User: Which surface does this nanobody cover on its target, an aspartyl-phosphate phosphatase Spo0E family protein from Bacillaceae?

Target: MTTGTSLEIQIEQLRKKMYHAYENNESYDHIIKISQKLDDLLNKLDNLKKTHKLNEKSGGRLYR

Starting binder: EVQLVESGGGVVQPGGSLRLSCAASGFPSPLYSMYWYRQAAGIERELIASILVDDLILYVDSVKGRFTISRDNSENTMYLQMNSLRAEDTGLYYCAKYEYYYDDSTGGWVSKIYWGQGTLVTVSS

Predicted starting complex, target first:
């Protein structure tokens, strides 16, 4: 469903949202919820990279 | 395996200071946001300070100006400097971190919050 590129776009959009909320002195609860979702997406990206690495046993590519 | 280990708790008089540490180990990803929580007797665990992505820092009002959160990324350690301690600060202090990973055995993504064991802070005369 979600690709690494799509996830990276979501991460950057959410980071921008967090900075806006922080700079505008929005409620701490709101900033924390944004940050927790950002953490979640960053961890998803890291794990997709590990999963992609495991699935890249490609017989069609030259090995170093 | 991933671990969070708090330390630095103890007994102090009102007006005293303590410095808590949270040592993180075994995490396969960069440390992103990390959190300090505390739990007083008969109360649910409450968030008190956060060091967020890009080192943005937030405090709840009850500790603002008295507590300082910081992080040493080279040591994978977060700190909480607690000054001007009051009896109401008594409680068990935990650090926390989020992790999301793919679990091969279930074939799905797992979301997990890691907690340390807690370090006890007692403020009494």
């Amino acid at each position: 469903m979600t690709t690494g590129t799509s996830l990276e776009i979501q991460i950057e959009q959410l980071r921008k949202k967090m900075y806006h909320a922080y700079e505008n002195n929005e409620s701490y609860d709101h900033i924390i919820k944004i940050s927790q979702k950002l953490d979640d997406l960053l961890n998803k990206l890291d794990n997709l990279k590990k999963t992609h690495k495991l699935n890249e046993k490609s017989g069609g590519r030259l090995y170093r | 395996e991933v671990q969070l280990v708090e330390s630095g708790g103890g007994v102090v008089q009102p007006g005293g200071s303590l410095r808590l540490s949270c040592a993180a180990s075994g995490f396969p990803s960069p440390l992103y946001s990390m959190y300090w929580y505390r739990q007083a007797a008969g109360i649910e665990r409450e968030l008190i300070a956060s060091i967020l992505v890009d080192d943005l820092i937030l405090y709840v009002d009850s500790v603002k100006g008295r507590f300082t959160i910081s992080r040493d990324n080279s040591e994978n350690t977060m700190y909480l400097q607690m000054n001007s301690l009051r009896a109401e600060d008594t409680g068990l202090y935990y650090c926390a971190k989020y992790e999301y990973y793919y679990d091969d055995s279930t074939g799905g993504w797992v979301s997990k919050i890691y907690w340390g064991q807690g370090t006890l802070v007692t403020v009494s005369s």

Reply: It covers a helical face where the target's nonpolar M18, I31, I32, L38 and L42 lie among tyrosines and charged residues, including R15, D39 and D40. All three binder loops, CDR1, CDR2 and CDR3, reach it. Numbering runs sequentially along each chain, without an antibody scheme. Every structure and outcome here is computed, not measured. Each round is compared with the reference, the best design so far.

User: I'm thinking about L to D at position 58 of the binder. Worth it?

Reply: Probably not; binding is predicted to fall sharply. L58 in CDR2 nestles against the target's Y22, Y28, I31 and I32. The variant has no reliable bound structure, but burying a charge in that greasy patch is likely costly.

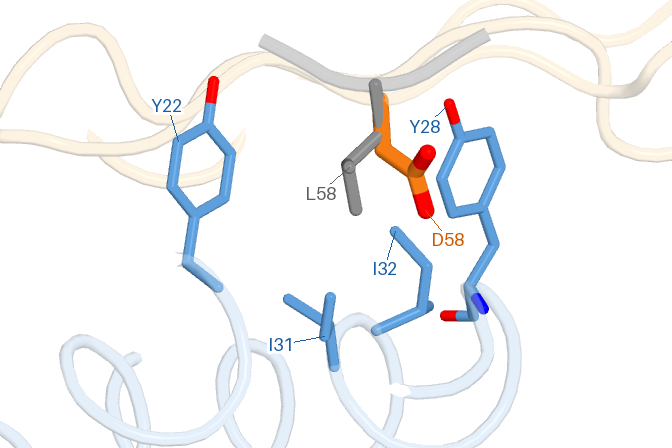
L to D at position 58, overlaid on the earlier pose, with the old side chain gray, the new one orange and target Y22, Y28, I31 and I32 blue. Dashes in these pictures mark polar contacts in a single prediction; a bond that most other predictions lack is treated as absent in the text.

User: If S to F at position 50 were adopted, would it be worth keeping?

Reply: Not especially; predicted binding barely changes. This CDR2 serine only grazes target I32. Phenylalanine rests against target Y28, but the binder's L52 and L56 lose contact with target S35 and M18 respectively, perhaps cancelling the benefit. S50 stays.

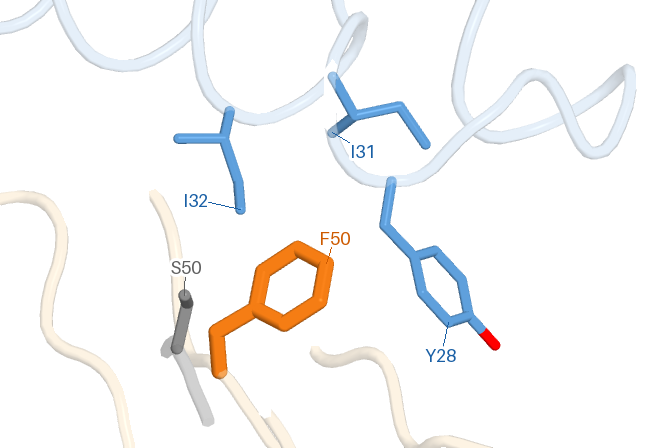
S to F at position 50, with target Y28, I31 and I32.

User: Is binding worse or better with S to I at position 29 plus Y to P at position 98?

Reply: Worse, by prediction. S29 in CDR1 only brushes the target, while Y98 in CDR3 leans on target Q36 and hydrogen-bonds through its backbone to N43. The variant cannot be placed reliably. Proline may distort CDR3, but neither substitution can be blamed alone.

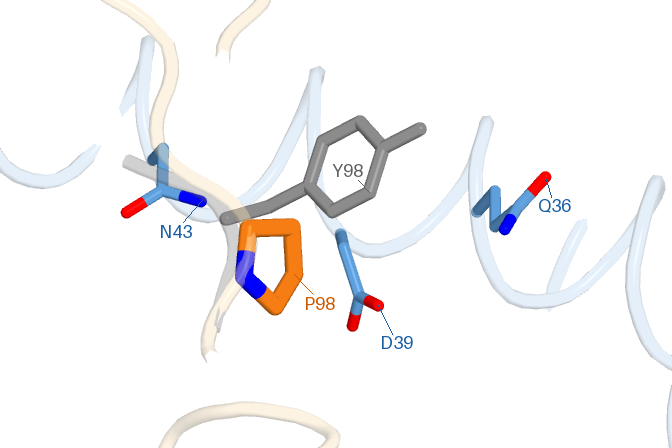
Y to P at position 98, with target Q36, D39 and N43.

User: Would V to N at position 53 be worthwhile?

Reply: Probably not; weaker binding is expected. V53 in CDR2 sits against the target's L38 and L42. No dependable pose emerges for asparagine, whose polar amide presumably suits those leucines poorly.

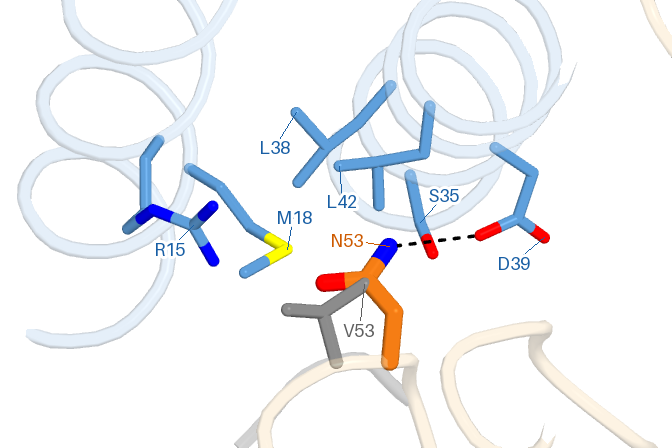
V to N at position 53, with target M18, L38, L42 and their neighbours.

User: Would P to A at position 30 be worth keeping?

Reply: No, modelled binding declines. P30 in CDR1 hardly reaches target D46, and the variant's placement is uncertain, so contacts don't explain the loss. Proline's rigidity may help shape the loop.

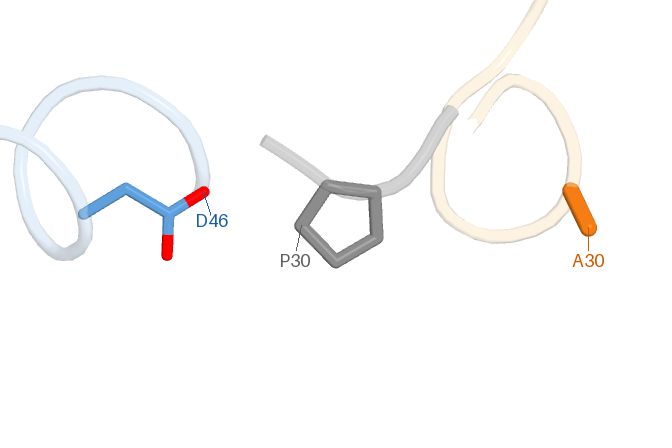
P to A at position 30, overlaid on the earlier pose beside target D46.

User: Is binding worse or better with S to L at position 29?

Reply: It is predicted to be worse. The binder's serine skims target N43, D46 and K50, and the variant has no trustworthy pose. A bulky hydrophobic group may fit this polar edge badly. The starting design remains the reference.

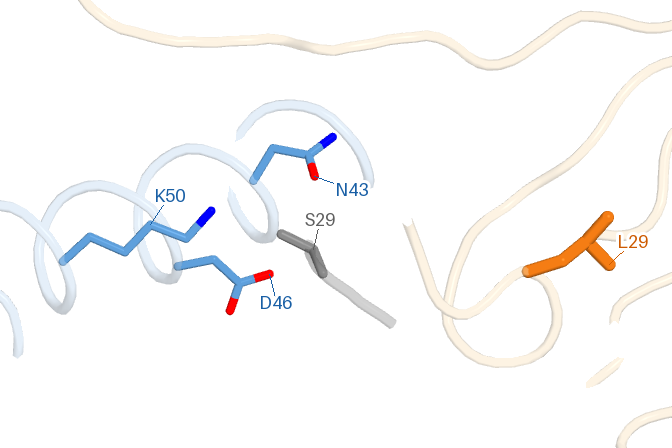
S to L at position 29, overlaid on the earlier pose beside target N43, D46 and K50.

User: I'm considering Y to F at position 32. Worth it?

Reply: Not for binding; no real change is expected. Y32 in CDR1 touches target L42 and hydrogen-bonds to D46. Phenylalanine gives up that bond but lies against target D39, L42 and N43, while binder S50 gains a hydrogen bond to target Y28. The hydroxyl seems dispensable, though the reference stands.

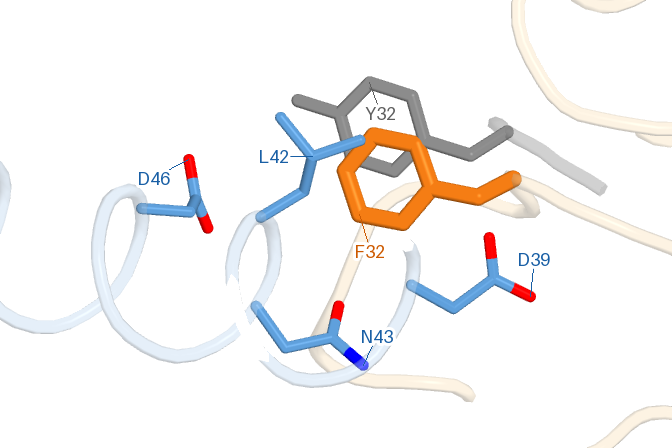
Y to F at position 32, with target D39, L42, N43 and D46.

User: If R replaced Y at position 32, would it be worth keeping?

Reply: Yes, predicted binding improves, and this becomes the reference. Arginine retains contact with target L42, forms salt bridges with D39 and D46, and hydrogen-bonds to N43. Its long stem and positive tip plausibly suit a leucine flanked by acids. Nearby contacts shift too: binder V53 gains target M18 and S35, while framework L47 loses target I32.

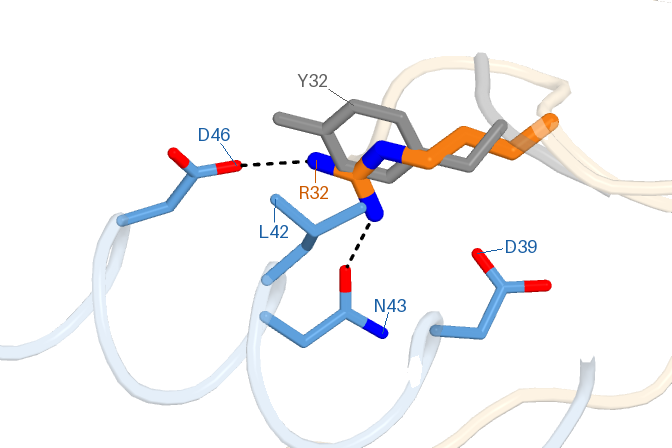
Y to R at position 32, with target D39, L42, N43 and D46.

User: Is binding worse or better with Y to G at position 102?

Reply: Neither; the prediction is about the same. This CDR3 position makes no lasting target contact with either residue. Binder S33 and Y100 lose some contacts, apparently at little cost. Y102 stays.

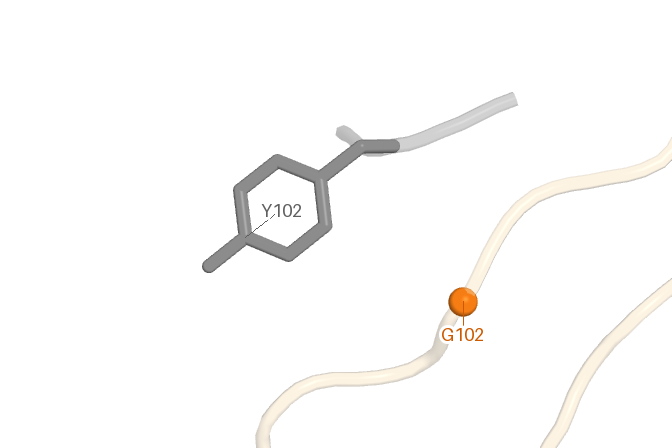
Y to G at position 102, with the old binder overlaid on the new pose and no target residue near enough to draw.

User: What about D to I at position 54? Worth it?

Reply: Probably not; a large drop in binding is predicted. D54 in CDR2 forms a salt bridge with target R15 and a hydrogen bond with Y19. Isoleucine touches both, plus target M18, but can make neither bond, and binder I57 loses its backbone hydrogen bond to target Y22. Packing alone seems a poor replacement for that polar pairing.

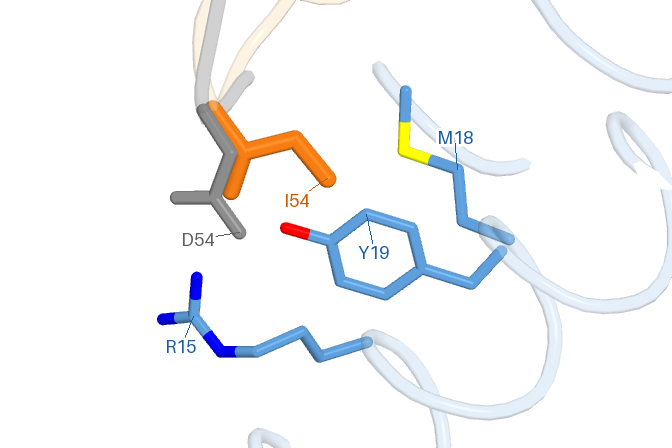
D to I at position 54, with target R15, M18 and Y19.

User: Would V to K at position 53 be worth adopting?

Reply: No, computed binding declines. In this reference, valine contacts target M18, L38 and D39, with a backbone hydrogen bond to S35. Lysine reaches target L42 but brings its positive charge near R15, and binder R32 loses its salt bridge to target D39. Repulsion may contribute; together with the asparagine result, this suggests a site for a compact nonpolar residue.

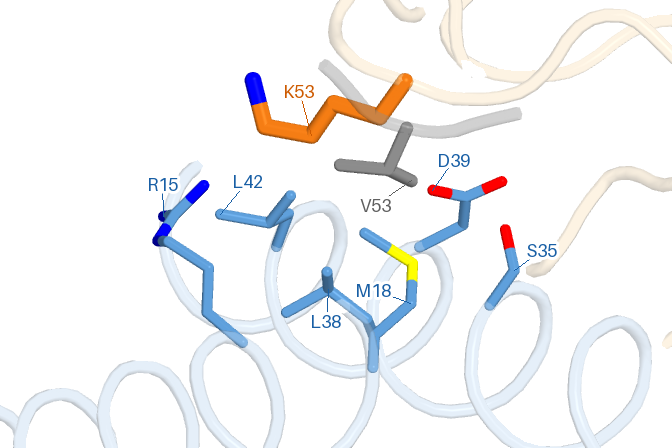
V to K at position 53, with target R15, M18, S35, L38, D39 and L42.

User: Is binding worse or better with Y to T at position 98?

Reply: Worse, as modelled. The tyrosine lies across target Q36 and D40, whereas threonine scarcely reaches D39. Binder Y100 and W109 also lose contacts with target N43, so the large ring may help seat CDR3.

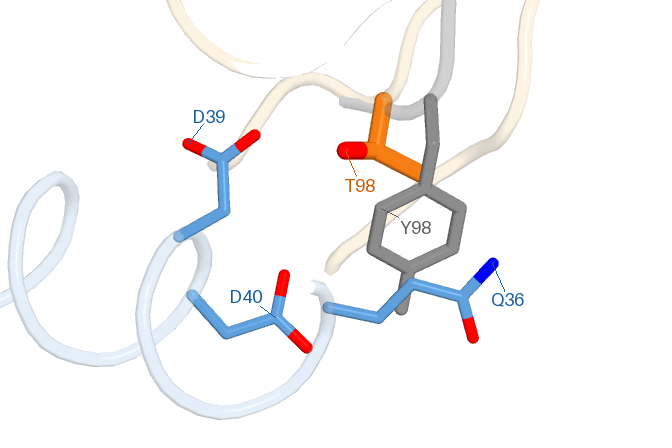
Y to T at position 98, with target Q36, D39 and D40.

User: I'm thinking about R to T at position 32. Worth it?

Reply: Probably not; binding is predicted to fall. Threonine still touches target D39, but loses arginine's salt bridges, its hydrogen bond to target N43 and its contact with L42. Tyrosine and phenylalanine also reach that leucine, so length probably matters alongside charge. R32 stays.

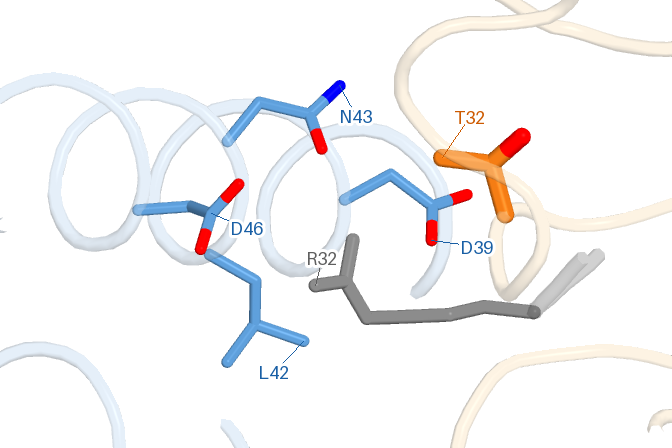
R to T at position 32, with target D39, L42, N43 and D46.

User: Would S to T at position 29 with L to T at position 52 be worth keeping?

Reply: Not especially; predicted binding hardly moves. T29 settles closer against target N43, and T52 in CDR2 keeps leucine's contact with target S35 while adding M18. However, binder V53 loses its contacts with those same residues, and R32 its salt bridge to target D39. Gains and losses may balance, and neither substitution is carried forward.

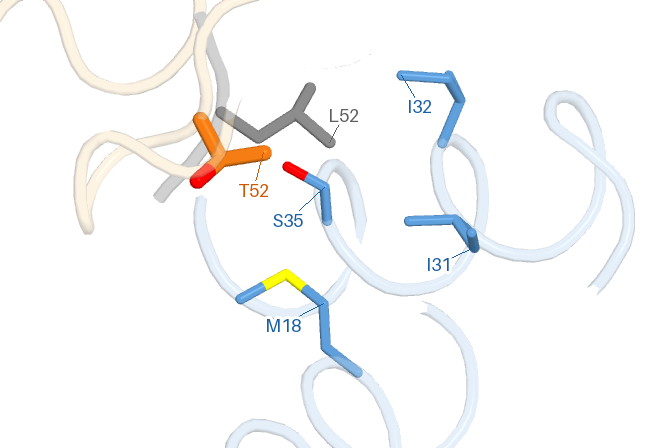
L to T at position 52, with target M18, I31, I32 and S35.

User: Is binding worse or better with Y to T at position 35?

Reply: Neither; it is computed to be about unchanged. Y35 in CDR1 rests on target I32 and hydrogen-bonds to Q36, while threonine makes no persistent contact. A new salt bridge from binder K97 to target D39 may compensate. The reference keeps Y35.

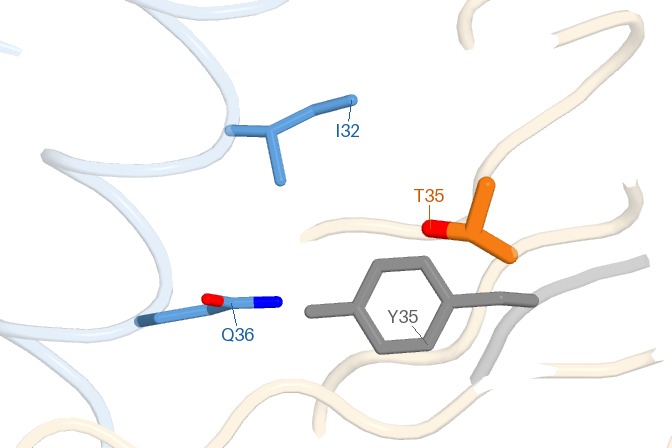
Y to T at position 35, with target I32 and Q36.

User: How about L to I at position 56 together with Y to S at position 100? Worth it?

Reply: Probably, yes. A gain in binding is predicted, and both enter the reference. In CDR2, isoleucine covers target M18, Y19 and Y22, as leucine does. In CDR3, serine trades tyrosine's packing against target D40 and K44 for hydrogen bonds to D40 and N43, keeping the backbone bond to N43. Those bonds are a plausible cause, but this round cannot separate the two substitutions.

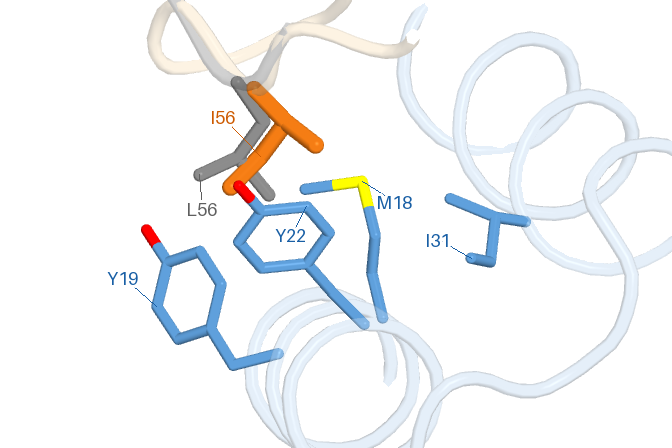
L to I at position 56, with target M18, Y19, Y22 and I31.

User: If S to I at position 33 were adopted, would it be worth keeping?

Reply: Yes, modelled binding improves, giving a new reference. This CDR1 serine hydrogen-bonds to target S35 and D39; isoleucine instead fits against S35, Q36 and D39. Binder V53 also gains contact with target D39. Filling space against the helix may be worth more than hydrogen bonds that water could equally supply.

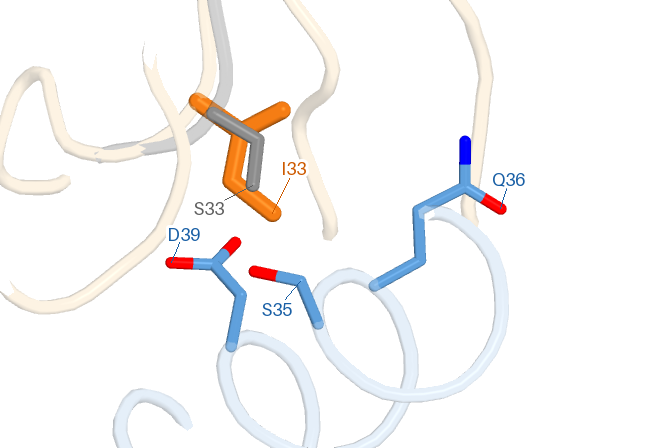
S to I at position 33, with target S35, Q36 and D39.

User: Is binding worse or better with L to Y at position 52?

Reply: Much worse, by prediction. Leucine tucks against target I31, I32 and S35. Tyrosine loses I31, and binder Y35 comes away from target I32. These modest changes don't fully explain so large a drop. Since the smaller threonine is tolerated in its paired round, the ring may simply be too bulky.

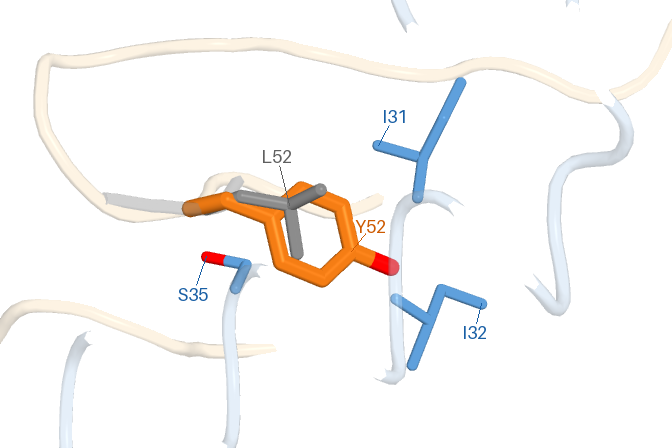
L to Y at position 52, with target I31, I32 and S35.

User: Which design comes out best overall?

Reply: The one combining Y to R at position 32, S to I at position 33, L to I at position 56 and Y to S at position 100. It is predicted to bind far better than the start, with a confidently modelled interface.

Final binder: EVQLVESGGGVVQPGGSLRLSCAASGFPSPLRIMYWYRQAAGIERELIASILVDDIILYVDSVKGRFTISRDNSENTMYLQMNSLRAEDTGLYYCAKYESYYDDSTGGWVSKIYWGQGTLVTVSS

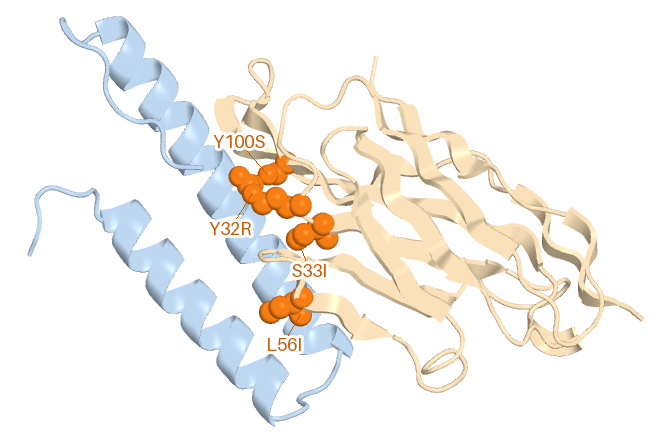
The whole final complex, with the target pale blue, the binder pale orange and side chains that differ from the start as orange spheres.

User: What does this target want from a binder?

Reply: The predictions favor aliphatic CDR2 side chains over the target's hydrophobic patch: binder L58 against target Y22, Y28, I31 and I32, with binder L52, V53 and I56 alongside. At the patch's edge, they favor an acidic binder D54 paired with target R15 and Y19.

In CDR1, they favor a long, positive R32 by target D39 and L42, and a branched I33 against the helix. In CDR3, they favor the large Y98 over target Q36 and D40. A small hydrogen-bonding S100 fits beside it, though its support comes only jointly with I56.

On the binder, they argue against a negative charge at 58, polar or positive residues at 53, losing the acid at 54, an aromatic ring at 52, short side chains at 32 or 98, a bulky hydrophobic residue at 29, and giving up the proline at 30.